Q: What surface of the bacterial ribonuclease VapC does this 94-residue minibinder cover?

Target sequence: MTRVFLDTNLFIPARFDAAPAHALARAALNRAERSGEVLRISRQVMREYLAAATRPQAWSAPLPMSRALADLSWMGEAFEVLEDGPHVMDVLARLCGGIPVGGKEVHDANIAATMMAYGERRLLTFNVRDFRRFAAHIEVLDPADVA

Starting binder sequence: MEERYRELRRRFDDLLENSDDPDKRRKLERTRKIADKLMNHYLENGPDSTDFEGPGFGPGADALEQSPEPTIEDIMSYYFEVIDDLLSNLEAAQ

The two are predicted to dock like this:
Amino acid sequence: MTRVFLDTNLFIPARFDAAPAHALARAALNRAERSGEVLRISRQVMREYLAAATRPQAWSAPLPMSRALADLSWMGEAFEVLEDGPHVMDVLARLCGGIPVGGKEVHDANIAATMMAYGERRLLTFNVRDFRRFAAHIEVLDPADVA
Amino acid sequence: MEERYRELRRRFDDLLENSDDPDKRRKLERTRKIADKLMNHYLENGPDSTDFEGPGFGPGADALEQSPEPTIEDIMSYYFEVIDDLLSNLEAAQ
């Protein structure tokens, strides 16, 4: 059965109708839900969602925390959630030792490391450019190409 | 809606009986649990209930784009359509 890992930046524009990519993000999520593929996220994706959804955006007021927490509860019910345990950290360290990353890029590297630790190869994200450096390990799917 | 739910449950059960793939089984069990949760709310509160705390970006969120206060029946209509497509795709892959 094919599997797809869903990045945080797919959920944020899907949540906010004023986001520029709202319609595209909703279409990509709806297609992923209908596809029969196993949809996976991680604790990092959930945590990043909580932070981003409650932060002011140029095009939208932040969600109340109670709504953002309800969204997290649904994410835990709808998707398989990969754990951020010691093995993920070991993979992250090896990945960062072999590919130039630093600062905020380590967060993207941790998404890739989580996928590698669990044998996930397919990432759905709007951040195609930022994940290109990990292409030896993961296939990056652009929502515009799969919606 | 109850008849539609019973048909979806039959399809879940048939697929689970015929699959040993752990990923497929977990997908089916998760999706069935969501369908059951929706149906339980429907039966407890009636089809016109607006008290269901639905997802902000999943299939149930499509109901919010049609109405600011969707009923449980509205939410189920969107969710069960997605589940129907999902089950059809899994059945075709068998």

A: A largely helical face, mixing charged and hydrophobic side chains, and the strands beside it. The binder's second helix runs from target Met1 and Arg40 toward Glu77 and Glu80, while a long loop reaches target Phe11, Tyr49 and Trp74. Its third helix meets target Arg26, and its fourth lies along target Glu33 to Gly36. All structures and binding effects here come from a prediction model, not from laboratory tests.

Q: What do the binder mutations K27L and V82F do?

A: They are predicted to be harmless, with no real gain, so the starting design remains the current lead. In the second helix, Lys27 touches target Met1 and hydrogen-bonds to the backbone of target Glu37, whereas leucine rests against target Gly36. In the fourth helix, Phe82 covers target Glu33 and Arg34 as valine does, suggesting room for a larger hydrophobic group.

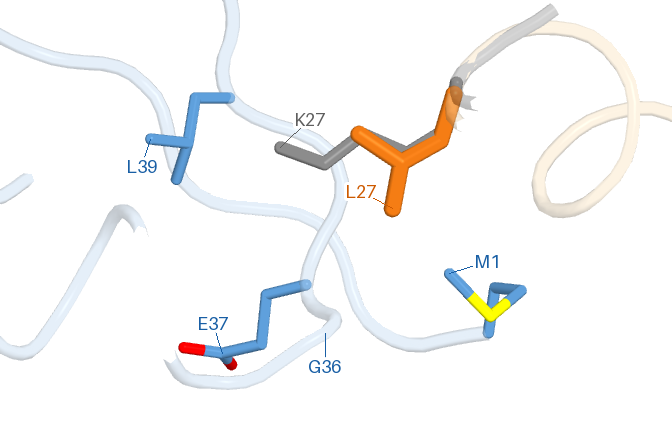
K27L is shown near target Met1, Gly36 and Glu37, with the old side chain gray, the new one orange and target residues blue. In every panel, a dashed line is a polar contact in that particular model; only those that persist from model to model count as bonds in the text.

Q: What about Y79P with L86R, both in the fourth helix?

A: This mutant is strongly disfavored by the calculation. Originally, binder Tyr79 lies against target Trp74 and hydrogen-bonds to it, and binder Leu86 contacts target Gly36. The mutant has no reliable placement, so its contacts are unknown. Proline may disrupt the helix, and arginine may be unwelcome near target Arg34.

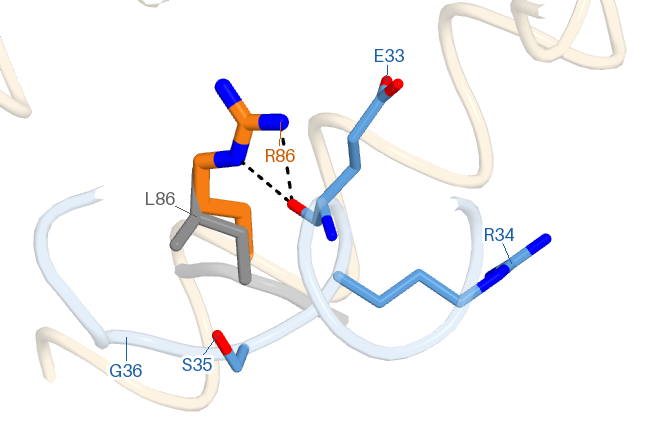
L86R is shown with target Glu33, Arg34, Ser35 and Gly36.

Q: And K27L together with D85V and N89K?

A: The predicted effect is neutral, and none is kept. Binder Leu27 only grazes the target. In the fourth helix, Val85 gives up aspartate's salt bridge to target Arg34 but still touches it, and Lys89 trades a hydrogen bond to that arginine's backbone for contact with it and target Ser35. These polar links seem dispensable in this combination.

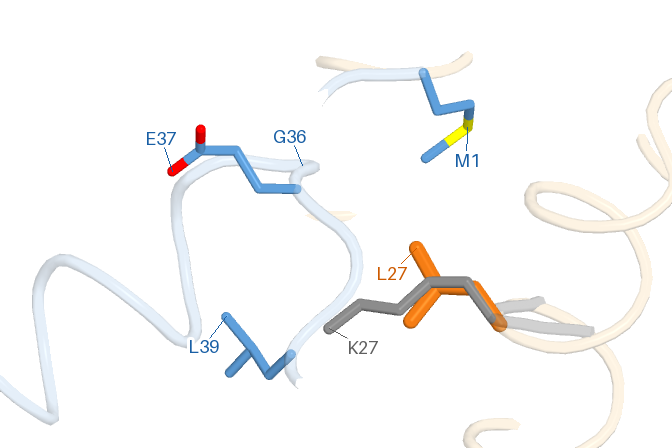
K27L is shown beside target Met1, Gly36, Glu37 and Leu39.

Q: How does the mutant with R30S, E65D and N89M fare?

A: It is expected to be a weaker binder than the current lead. From the second helix, Arg30 hydrogen-bonds to the backbone of target Gly76, Glu77 and Phe79, where a helix ends. Exposed carbonyls at such a site suit arginine's long, positive side chain, and serine hardly reaches the target. Binder Asp65 keeps the salt bridge to target Arg26 but loses the hydrogen bond to target His22, and binder Met89 exchanges its backbone bond for contact with target Ser35. Losing the arginine is a plausible cause, though it is not isolated.

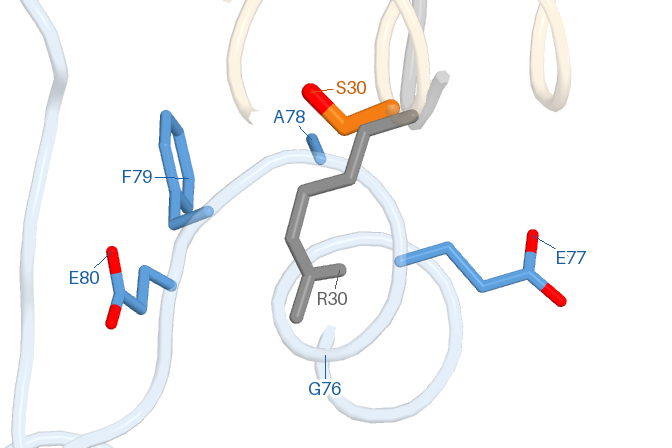
R30S is shown with the target stretch from Gly76 to Glu80.

Q: What happens with K24R, F57Y and E65I?

A: The predicted effect is negative. The binder's loop residue Phe57 sits in a mostly hydrophobic pocket formed by target Phe11, Ala14, Leu29, Tyr49, Asp71 and Met75. Tyrosine hydrogen-bonds to the backbone of target Asp71 but loses target Ala14 and Leu29, so its hydroxyl may prevent a snug fit. In the third helix, Ile65 touches target His22 but cannot form the salt bridge to target Arg26. Binder Arg24 contacts target Met1 just as lysine does.

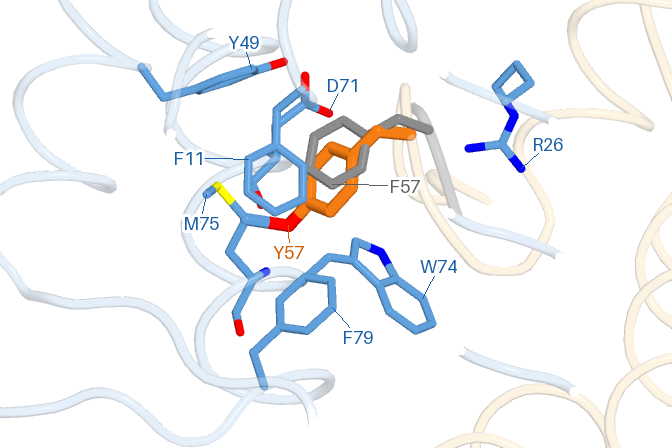
F57Y is shown among target residues including Phe11, Tyr49, Asp71 and Met75.

Q: What comes of R26A and G56E?

A: This mutant is less likely to bind, by the model. Alanine removes the salt bridge from binder Arg26 to target Glu80, along with a possible repulsion from target Arg40. In the loop, Glu56 pairs with target Arg15 and Arg67, but it approaches the negative target Asp71, to which glycine's backbone hydrogen-bonds. The new salt bridges apparently fail to offset the losses, and the loop may also need glycine's flexibility.

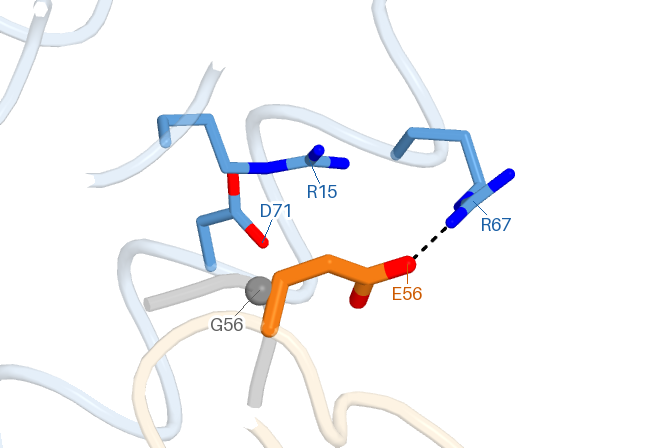
G56E is shown with target Arg15, Arg67 and Asp71.

Q: What does the model make of D21A, D23N and E81W?

A: They are predicted to be very harmful. Binder Asp23, early in the second helix, forms salt bridges with target Arg3 and Arg40. Asparagine is similar in shape but uncharged, and retains only the contact with target Val38. Binder positions 21 and 81 have little contact before or after, so the lost charge pairing is the likeliest explanation, though the other mutations could contribute.

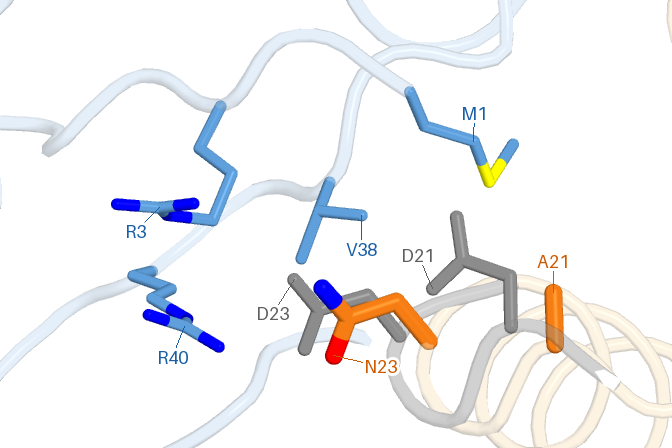
D23N and D21A are shown near target Met1, Arg3, Val38 and Arg40.

Q: How about G58D and A61Q?

A: The pair is disfavored by the calculation. Binder Gly58, in the loop, and Ala61, in the third helix, only brush target Arg26, as does the new Gln61. Asp58 hydrogen-bonds to that arginine through its backbone but brings a negative charge near target Glu33. The loop seems to shift, since binder Phe57 leaves target Tyr49 and meets target Phe79. Repulsion or a poorer pocket fit could outweigh the loop's added hydrogen bonds.

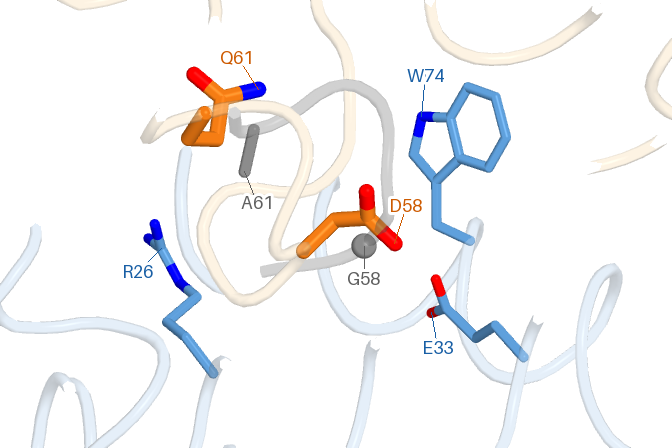
G58D and A61Q are shown with target Arg26, Glu33 and Trp74.

Q: And if K37E, F57Y and V82E are combined?

A: The predicted effect is strongly negative. The model cannot place this binder with confidence, so only the old contacts offer clues. Binder Lys37, in the second helix, pairs with target Glu77, and binder Val82 lies against target Glu33. Glutamates there would put like charges together at both sites, while tyrosine again changes the ring that fills the pocket.

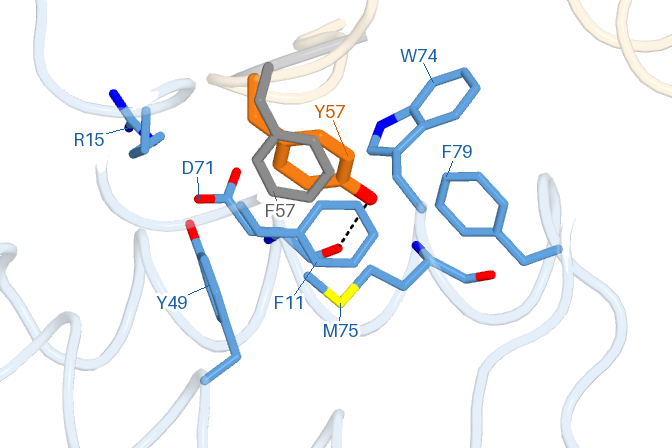
F57Y is shown with target residues including Phe11, Tyr49, Trp74 and Met75.

Q: What do T31K, V82F and D85V do together?

A: They are predicted to be helpful, and this mutant becomes the current lead. Binder Thr31, in the second helix, has no lasting contact, whereas lysine reaches far enough to form a salt bridge with target Glu33 and a hydrogen bond to the backbone of target Ala78. Binder Phe82 lies against target Glu33 and Arg34, and binder Val85 still touches that arginine without the salt bridge. Both appear in earlier neutral mutants, which points toward Lys31, although the combination may matter.

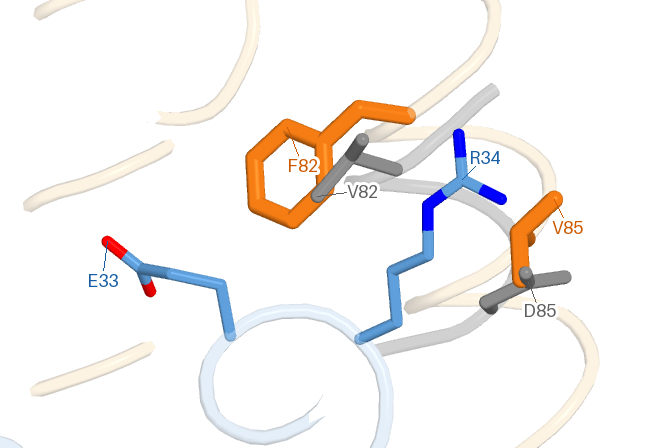
V82F and D85V are shown against target Glu33 and Arg34.

Q: On that background, what about K27L with D62E?

A: This mutant is more likely to bind, by the model, so both mutations join the current lead. Binder Lys27 has by now acquired a salt bridge to target Glu33 alongside its backbone hydrogen bonds, and leucine keeps only the contact with target Gly36. In the third helix, Glu62 loses aspartate's salt bridge to target Arg26 and just skims the surface. These contacts do not explain the gain, and earlier mutants containing K27L are neutral.

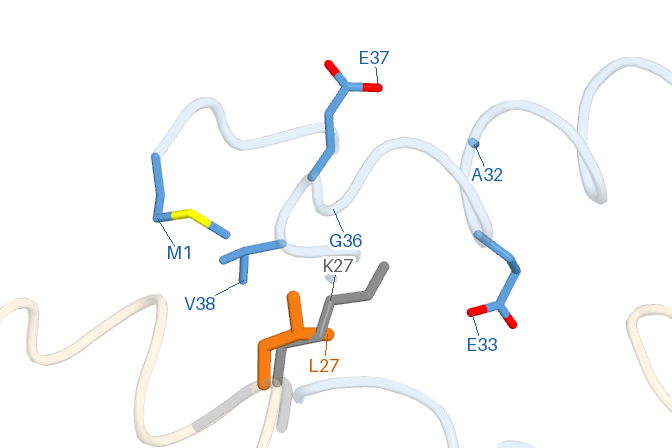
K27L is shown near target Glu33, Gly36, Glu37 and Val38.

Q: How do L27Q, V85L and L86M compare?

A: The mutant is expected to bind more weakly than the current lead. Binder Gln27 hydrogen-bonds to the backbone of target Gly36 and Glu37 and touches target Val38. Binder Leu85 maintains the contact with target Arg34, which binder Met86 now meets more fully than leucine does. Elsewhere, binder Asp23 loses its contact with target Met1, and binder Lys37 sits less closely against target Glu77. Small displacements may be responsible, but the cause is unclear.

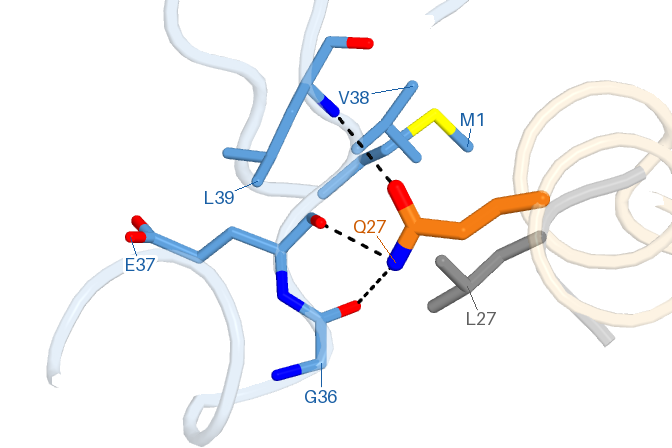
L27Q is shown with target Met1 and the stretch from Gly36 to Leu39.

Q: What is the effect of P22E, E65S and L86M?

A: They are predicted to be harmless, but bring no advantage and are not kept. Binder position 22 stays clear of the target with either side chain. Binder Ser65 replaces the salt bridge to target Arg26 with a hydrogen bond, while binder Glu62 picks up the charge pairing, perhaps compensating. Binder Met86 settles against target Arg34 and adds a hydrogen bond between their backbones.

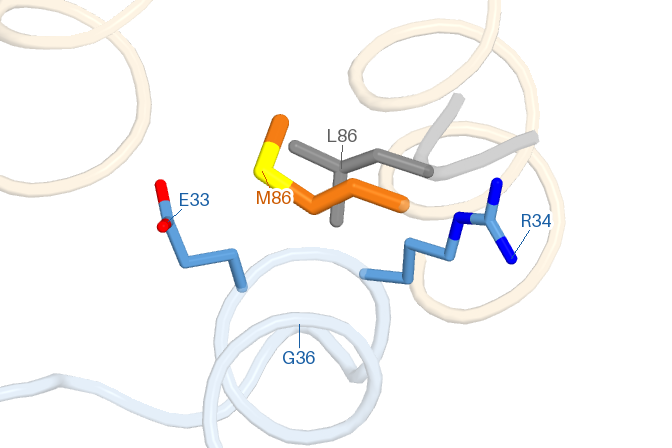
L86M is shown beside target Glu33, Arg34 and Gly36.

Q: What about F82P and L86I?

A: The calculation heavily disfavors them. Binder Pro82 still touches target Arg34 but loses the ring's contact with target Glu33, while binder Ile86 gains contact with target Arg34 and Gly36. Binder Lys31 also loses its hydrogen bond to target Ala78. Proline lacks the backbone hydrogen that a helix needs, so distortion of the fourth helix is a reasonable inference.

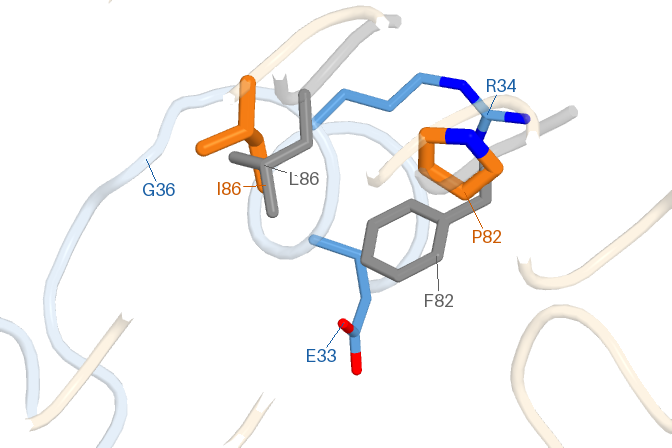
L86I and F82P are shown with target Glu33, Arg34 and Gly36.

Q: And L27K with K31A?

A: These are predicted to be harmful. Binder Ala31 loses both the salt bridge to target Glu33 and the hydrogen bond to target Ala78. The restored binder Lys27 pairs with target Glu33 and bonds to the nearby backbone, yet apparently cannot substitute. This fits a useful role for Lys31, although the loss of Leu27 may count too.

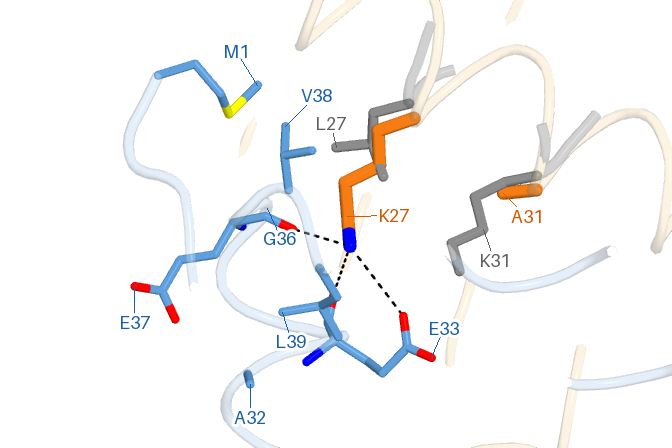
L27K and K31A are shown near target Glu33, Gly36, Glu37 and Val38.

Q: Which design is best overall?

A: The one carrying K27L, T31K, D62E, V82F and D85V. It is expected to be a much stronger binder than the starting design, and its interface is predicted with confidence.

Final binder sequence: MEERYRELRRRFDDLLENSDDPDKRRLLERKRKIADKLMNHYLENGPDSTDFEGPGFGPGAEALEQSPEPTIEDIMSYYFEFIDVLLSNLEAAQ

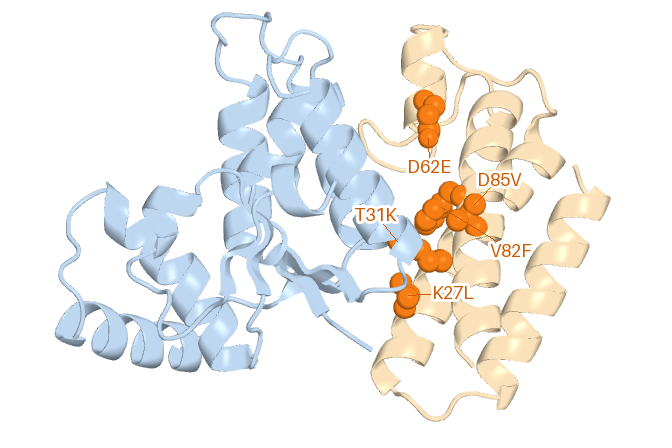
The final complex is shown with the target pale blue, the binder pale orange and the side chains that differ from the start as orange spheres.

Q: What does this target want from a binder?

A: The predictions favor a second helix with matching charges: Asp23 for target Arg3 and Arg40, Arg26 for target Glu80, Lys31 for target Glu33, and Lys37 for target Glu77. They also favor binder Arg30 reaching the target backbone around Gly76 to Phe79, and binder Phe57 filling the hydrophobic pocket. The best design sets binder Tyr79 against target Trp74, with hydrophobic side chains at binder positions 27, 82 and 85 along target Glu33 to Gly36. Binder position 65 appears to tolerate serine when a nearby acid pairs with target Arg26.

Since the mutations come in groups, each assignment is an inference. The predictions argue against proline within the fourth helix, tyrosine in the pocket, acids replacing the loop's Gly56 or Gly58, and negative charges facing target Glu33 or Glu77. Extra hydrogen bonds or salt bridges alone do not ensure better predicted binding.